Mutating a minibinder against a bacterial putative pre-16S rRNA nuclease

Target sequence: MRLMGLDVGDKRIGVALSDEGAIIATPKETLERRGNRKDIAHLLELARIEDVAEILVGMPLSLDGSEGPQAKKIGRFIEALREATELTVTTWDERFTTVGAERALLEADMSRAKRKQTIDKVAAALILQGYLDSRST

Starting binder: MTLDEMIDKFFELDEEIGKILSANTPEGLKKILERLEYLLEAKEKAIELLREMLESGEIEDEEEREDIEFKLVVVEMMYEVHMFQYEHVKRKLQ

In silico complex, binder last:
Amino acid sequence: MRLMGLDVGDKRIGVALSDEGAIIATPKETLERRGNRKDIAHLLELARIEDVAEILVGMPLSLDGSEGPQAKKIGRFIEALREATELTVTTWDERFTTVGAERALLEADMSRAKRKQTIDKVAAALILQGYLDSRST
Amino acid sequence: MTLDEMIDKFFELDEEIGKILSANTPEGLKKILERLEYLLEAKEKAIELLREMLESGEIEDEEEREDIEFKLVVVEMMYEVHMFQYEHVKRKLQ
Repeated sequence: MRLMGLDVGDKRIGVALSDEGAIIATPKETLERRGNRKDIAHLLELARIEDVAEILVGMPLSLDGSEGPQAKKIGRFIEALREATELTVTTWDERFTTVGAERALLEADMSRAKRKQTIDKVAAALILQGYLDSRST
Repeated sequence: MTLDEMIDKFFELDEEIGKILSANTPEGLKKILERLEYLLEAKEKAIELLREMLESGEIEDEEEREDIEFKLVVVEMMYEVHMFQYEHVKRKLQ
């Protein structure tokens, strides 16, 4: 079964897909945000085309583990996504990656949209791969 | 090859590994493992290069330094994905 991993941000959503055996996650694309309804419609169409069975959404906690305004926005996105599909929607804690903190600091100073797009889709792959690895044990 | 070309090549190679449809067979898993060993080594060398460039003091332009730092972060993230993939595939072969 194939999984889709999402790194949901304010301006962009990073997208990764797994293989059909759910072993390898790879970056797929980065979607520019147009509002939850339109974004979800795009993602569900991609999920249909790629025969996705499960959607994973990364939950960006602060380094100290607290939930900020971003985590609350992602919660609302997840609610809307679950209302729009029968696919399983799972959340995953992003704090398990060592590169995530460096990414956050760099993105705060980064002005170029293309660099942010590149980081977002790789981050989605990292989130999805971490989830796949955690469940195989 | 330029740094931009190197990053583009890494994305191409990473995409190819994700297209292996027989990954769940011993033969497919061995192919993926061999590809991951190559990619890990290549990205380790790239990380060393990028860190040496930043540490040398020879890159004085701030925008150029930021670009190299960006590329380092990207390659480090790719490397971490490959490490999870490598360990996952090794366990499935055992």

Structures and outcomes alike are computed rather than measured, with each effect drawn from a comparison of predicted interfaces.

1. Problem: The starting binder is our working design, the one each variant must beat. What does E80→Q, in its third helix, do? Solution: Predicted binding stays about the same. Like the glutamate, glutamine hydrogen-bonds to target T98 and rests against L126, so the negative charge seems dispensable. Elsewhere, binder I17 picks up target I24 while binder N24 loses target I23. The working design keeps E80.

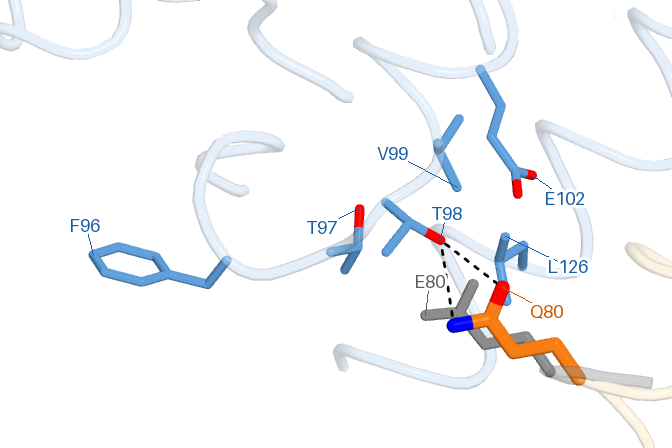
E80→Q near target T98, E102 and L126, with the old side chain gray, the new one orange and target residues blue. The close-ups each come from a single predicted structure, whose polar contacts are dashed; the text goes by what most predictions agree on, which may be fewer bonds.

2. Problem: What happens when helix 3 takes E69→V, E76→F and V89→Q together? Solution: The trio is predicted to diminish binding sharply, and the binder can no longer be placed reliably. Beforehand, neither glutamate has a consistent target contact, and V89 only grazes target I23 and I24. These contacts do not explain the loss or single out a mutation. All three are dropped.

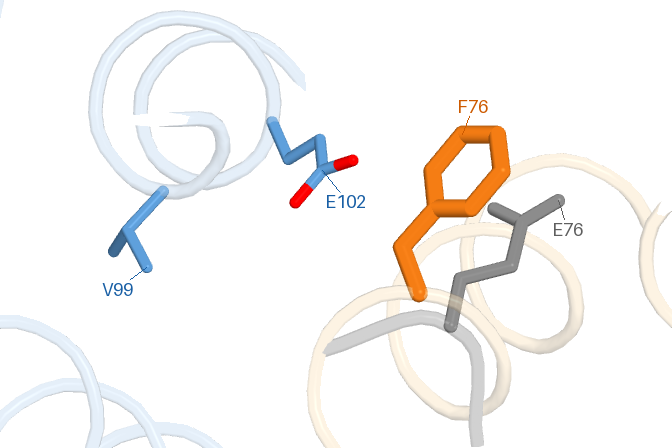
E76→F beside target V99 and E102.

3. Problem: How does S22→E, which adds a negative charge to helix 1, fare? Solution: It is predicted to boost binding. Neither serine nor glutamate engages the target consistently, although binder I17 gains contact with target I24. Any benefit is presumably indirect. This variant becomes the working design.

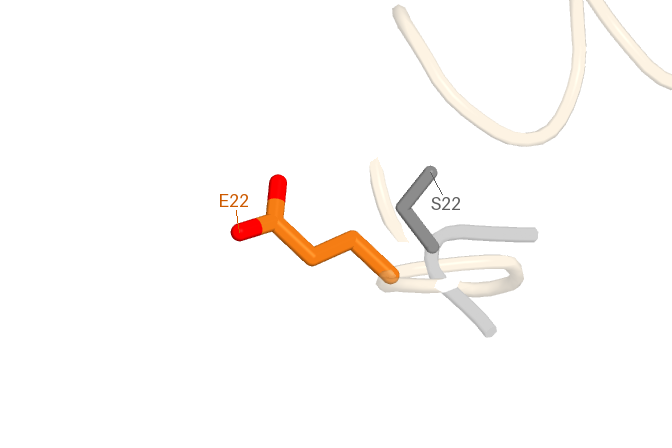
S22→E, with no target residue close enough to draw.

4. Problem: Does T25→S, which removes a methyl group from the loop after helix 1, matter? Solution: Yes, predicted binding is diminished. Neither side chain has a lasting contact with the target, and binder L21 and F84 actually gain contacts, with target D19 and Q129 respectively. The contacts leave this result unexplained, and T25 stays.

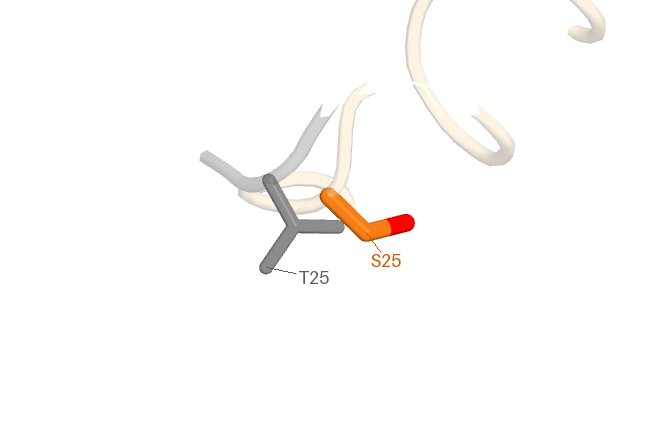
T25→S, with no target residue within drawing range.

5. Problem: What comes of making helix 3 more hydrophobic with E80→L and H88→I? Solution: The pair is predicted to diminish binding. Leucine keeps the contact with target L126, and isoleucine keeps those with I23 and D133. Yet binder L29, V74 and M77 lose target I23, T118 and I119 respectively, while F84 gains Q129. The binder may sit less snugly, but neither mutation can be blamed alone. Both are discarded.

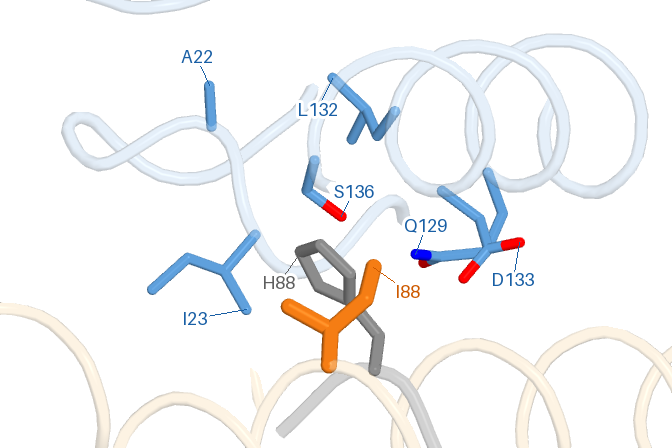
H88→I among target I23, Q129, D133 and S136.

6. Problem: What is the effect of R91→T, near the end of helix 3? Solution: Binding is expected to diminish. Arginine brushes target D133, whereas threonine has no regular partner. Binder L29 also loses target I23, and the salt bridge from binder E63 to target R112 disappears. A long, positive side chain probably suits the nearby aspartate, and R91 is retained.

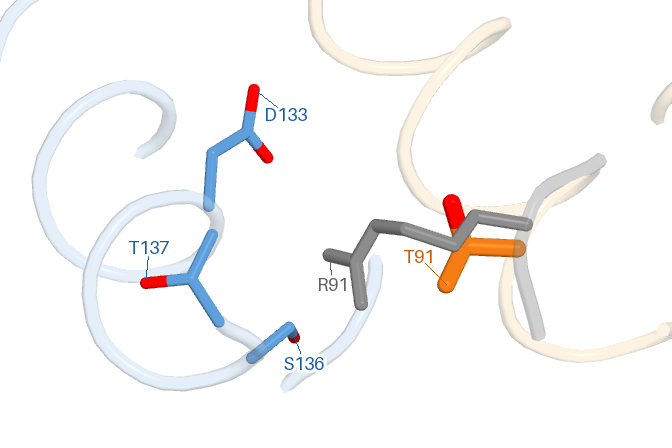
R91→T near target D133, S136 and T137.

7. Problem: How does the next residue along respond to K92→W? Solution: This mutation is predicted to diminish binding severely. Lysine lies against target I23, but with tryptophan no dependable binding arrangement emerges. A slender, flexible chain may fit beside that loop where a rigid double ring cannot. The working design is unchanged.

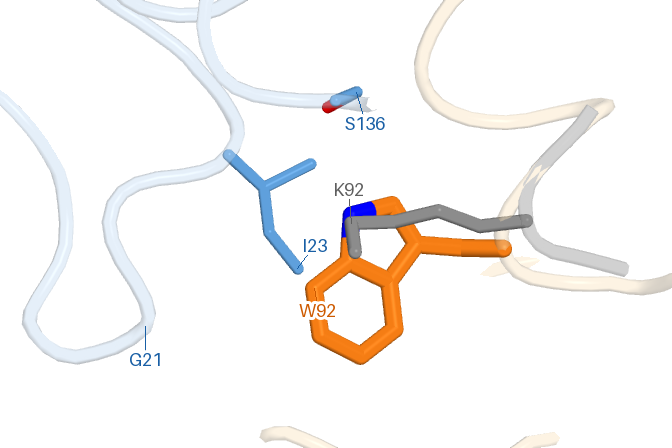
K92→W beside target G21, I23 and S136.

8. Problem: What follows from Q85→D in helix 3? Solution: Predicted binding is greatly diminished. Glutamine nestles against target I24 and Q129, hydrogen-bonding to Q129 and to the backbone of A25. With aspartate, the binder's position becomes uncertain. Shorter, charged and unable to donate a side-chain hydrogen bond, aspartate probably cannot reproduce this network. Q85 stays.

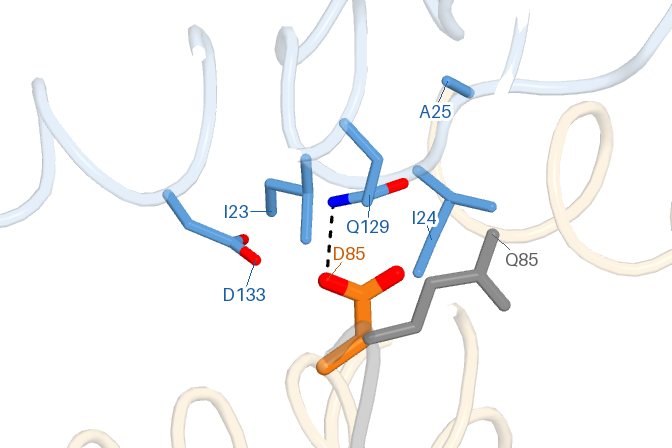
Q85→D near target I24, A25 and Q129.

9. Problem: What if E80→A trims this helix 3 side chain to a methyl group? Solution: The trimming is predicted to diminish binding. Glutamate leans on target L126, which alanine scarcely reaches. Since glutamine is tolerated here, reach seems to count for more than charge. The mutation is set aside.

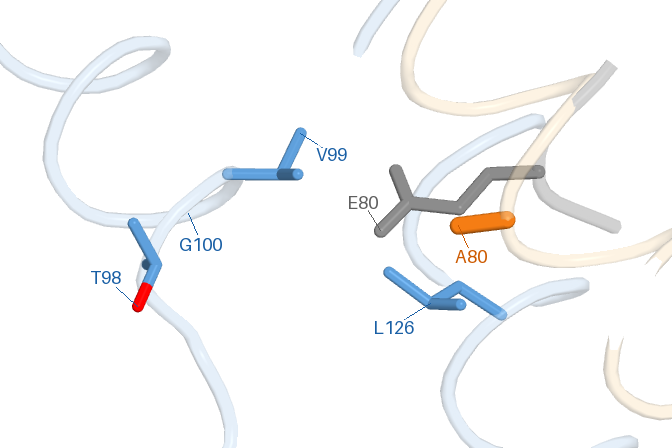
E80→A near target T98, V99 and L126.

10. Problem: How does E80→A behave alongside F84→T in the same helix and N24→F in the loop after helix 1? Solution: Together they diminish predicted binding. Binder residue 24 moves from target I23 to G21, and alanine again all but loses L126. Threonine meets target Q129 and D133 more fully than phenylalanine does. E80→A is unfavorable by itself, so the other two cannot be judged separately. None is kept.

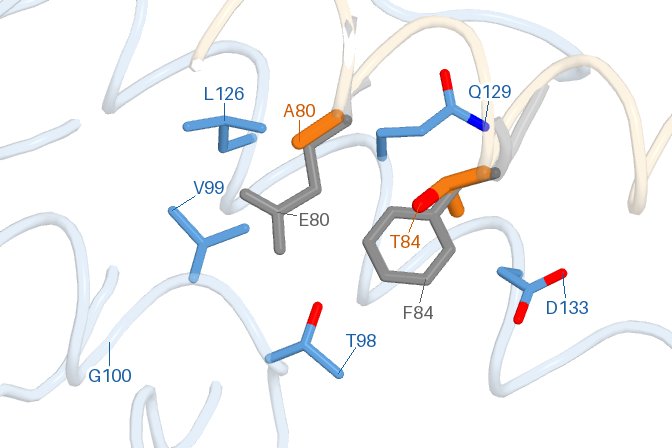
F84→T and E80→A facing target T98, L126, Q129 and D133.

11. Problem: What results from shortening two helix 3 side chains with E66→D and K92→V? Solution: The prediction is for diminished binding. Either acid at position 66 only skims target R115. Valine gives up lysine's contact with target I23, and binder Q85 loses its hydrogen bond to target Q129. Valine may be too short, though the pairing prevents a firm conclusion. Both mutations are left behind.

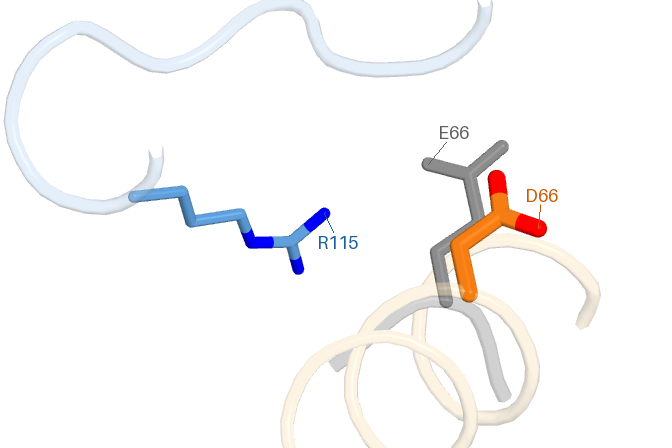
E66→D beside target R115.

12. Problem: Early in helix 3, what does E63→F do? Solution: It is expected to diminish binding. Glutamate forms a salt bridge with target R112, while phenylalanine finds nothing to settle against. This arginine-bearing loop appears to favor an opposite charge over a hydrophobic ring. The working design keeps E63.

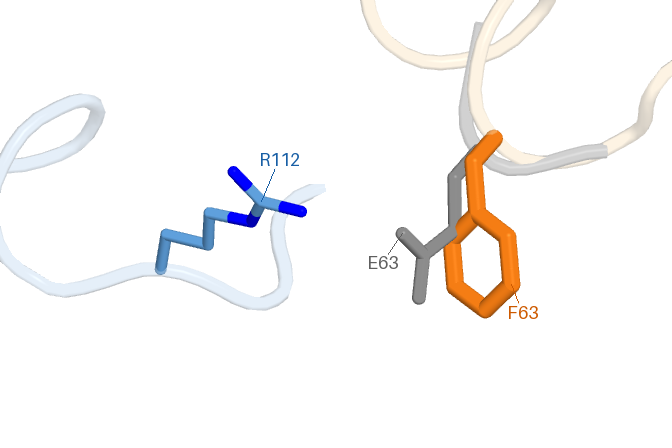
E63→F beside target R112.

13. Problem: What about E80→D, with the same charge on a shorter side chain? Solution: Here the computed effect is diminished binding. Glutamate's contact with target L126 gives way to an aspartate sitting close to target E102. Lost reach and repulsion between the acids may both contribute. Glutamate remains in place.

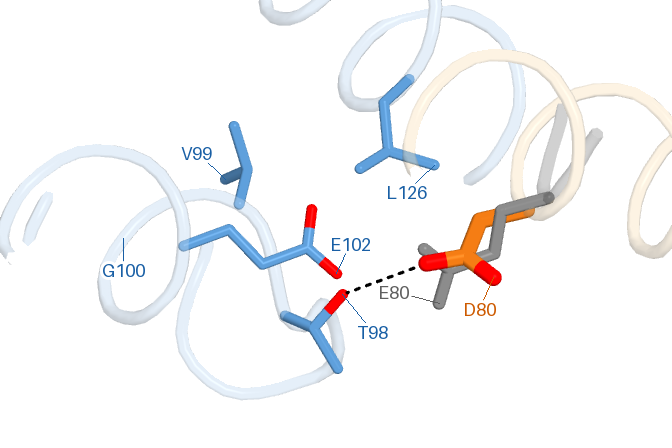
E80→D near target T98, E102 and L126.

14. Problem: How do E69→K and H88→V, both in helix 3, work out? Solution: They are predicted to boost binding. Where glutamate has no regular partner, lysine lightly touches target D109 and M110. Valine keeps histidine's contacts with target I23 and D133 and adds S136. Binder L21 gains target D19 and I23, and binder E66 gains M110, although binder F11 loses P27, K121 and V122. A positive charge near D109 and a compact side chain beside I23 could each help, but their shares are unknown. Both enter the working design.

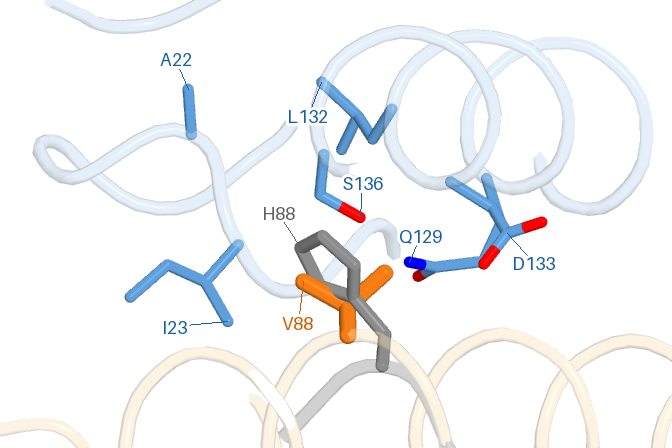
H88→V among target I23, D133 and S136.

15. Problem: What does M77→A, in the middle of helix 3, change? Solution: It is predicted to diminish binding drastically. Methionine fills a hydrophobic patch made of target V99, V122 and A123, and the alanine variant has no trustworthy placement. The long, adaptable side chain probably acts as an anchor that a methyl group cannot replace. M77 stays.

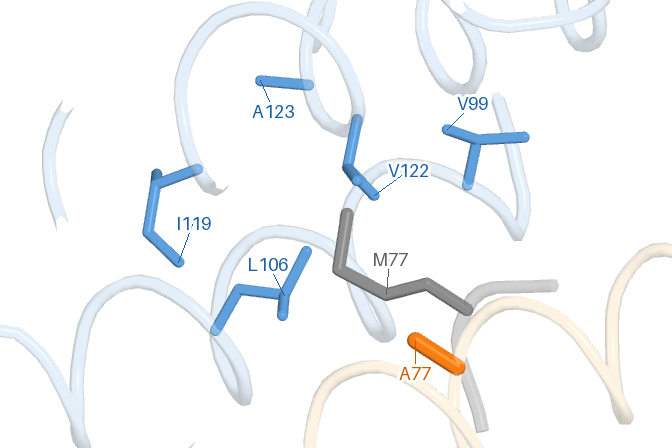
M77→A facing target V99, I119, V122 and A123.

16. Problem: Later in the same helix, what is the effect of V89→A? Solution: Predicted binding diminishes steeply, and the complex cannot be modelled with confidence. Valine has only glancing contact with target I23 and I24, which hardly accounts for so large a loss. It may instead support the binder's own fold at this spot. The valine is kept.

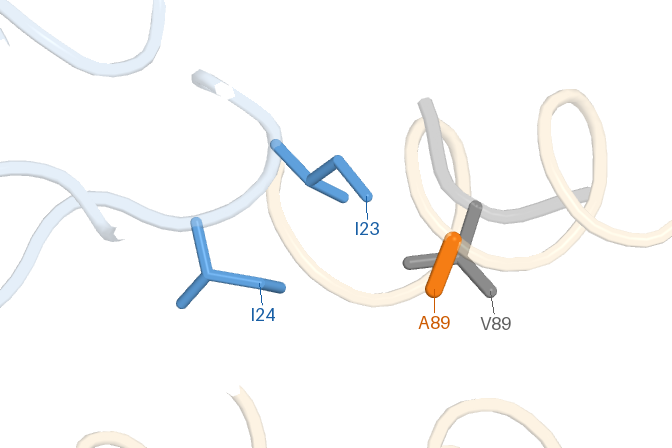
V89→A near target I23 and I24.

17. Problem: What happens with F84→L and V89→P together in helix 3? Solution: This pair is expected to diminish binding heavily. Phenylalanine now spans target L126, Q129, G130 and D133, of which leucine holds only Q129 and D133. Proline just grazes target I23, losing I24. Binder E66 loses target M110 and its hydrogen bonds to S111, though binder F11 regains P27 and V122. Proline may distort the helix and leucine covers less surface, so either could be responsible. Neither is adopted.

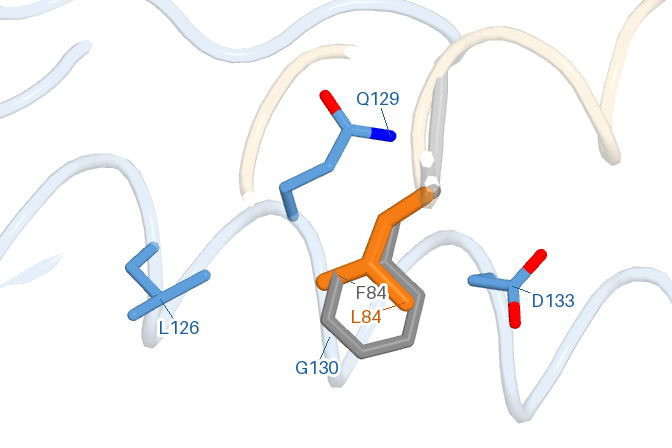
F84→L facing target L126, Q129, G130 and D133.

18. Problem: What does V81→I, one extra carbon in helix 3, bring? Solution: A boost in binding is predicted. Isoleucine preserves valine's contacts with target L126 and Q129 and extends to A125. Binder F11 gains target V122 as binder M78 loses it, and binder E80 gains T98. The extra carbon plausibly fills spare room against the target helix. I81 joins the working design.

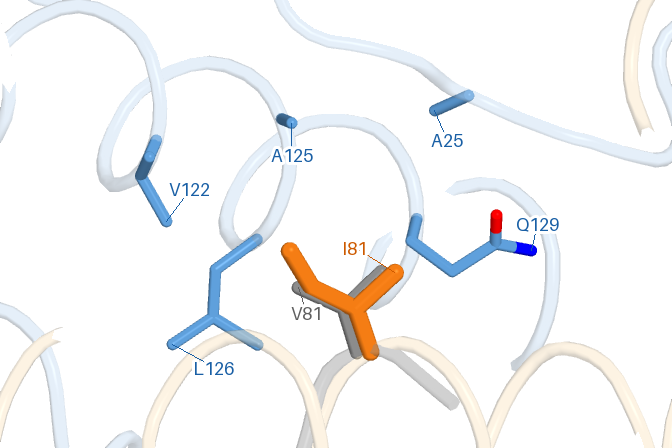
V81→I beside target A125, L126 and Q129.

19. Problem: How does L21→A in helix 1 combine with V74→L and E76→K in helix 3? Solution: The combination is predicted to boost binding. Valine barely reaches target T118 and I119, whereas leucine sits against both and against V122. Lysine turns a like-charge encounter with target E102 into a salt bridge. Alanine keeps target I24 and trades I23 for D19. Next door, binder E22 now touches target D19, forms a salt bridge with R2 and hydrogen-bonds to the E20 backbone. Binder E66 and F70 lose target M110. Fuller packing and matched charges are plausible causes, though no mutation is isolated. All three are carried forward.

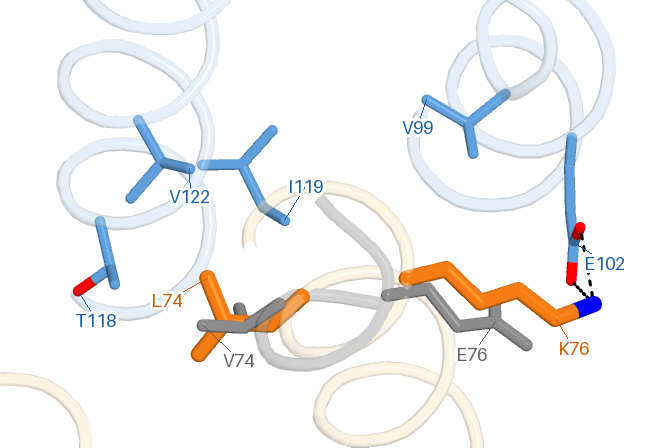
V74→L and E76→K near target E102, T118, I119 and V122.

The best design overall carries L21→A, S22→E, E69→K, V74→L, E76→K, V81→I and H88→V. Its interface is modelled confidently, and it is predicted to bind far better than the starting binder.

Final binder: MTLDEMIDKFFELDEEIGKIAEANTPEGLKKILERLEYLLEAKEKAIELLREMLESGEIEDEEEREDIKFKLVLVKMMYEIHMFQYEVVKRKLQ

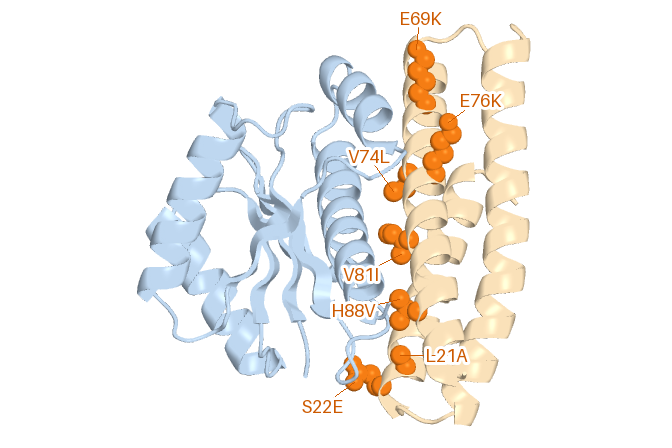
The whole final complex, with the target pale blue, the binder pale orange and side chains that differ from the start as orange spheres.

What does this target want? The predictions favor a hydrophobic stripe on binder helix 3, made of F70, L74, M77, I81 and F84, laid along the target helix from R115 to D133. Position 77 calls for a long hydrophobic side chain, and position 81 for isoleucine over valine. Binder I17, A21, L29, I32, V88 and K92 cover the target loop at I23 and I24.

Around this core, the predictions favor polar side chains with enough reach: glutamine at binder position 85 for target A25 and Q129, and glutamate or glutamine at 80 for target T98 and L126. They also favor matched charges, with binder E63 and D67 facing target R112 and R115, binder K76 facing E102, binder R91 facing D133 and binder E22 facing R2.

The predictions argue against shortening binder positions 77, 80, 85 or 91, placing acids close to target E102, and putting aromatic rings at binder positions 63 or 92. They also favor keeping binder T25 and especially V89, which matter despite having little or no contact with the target.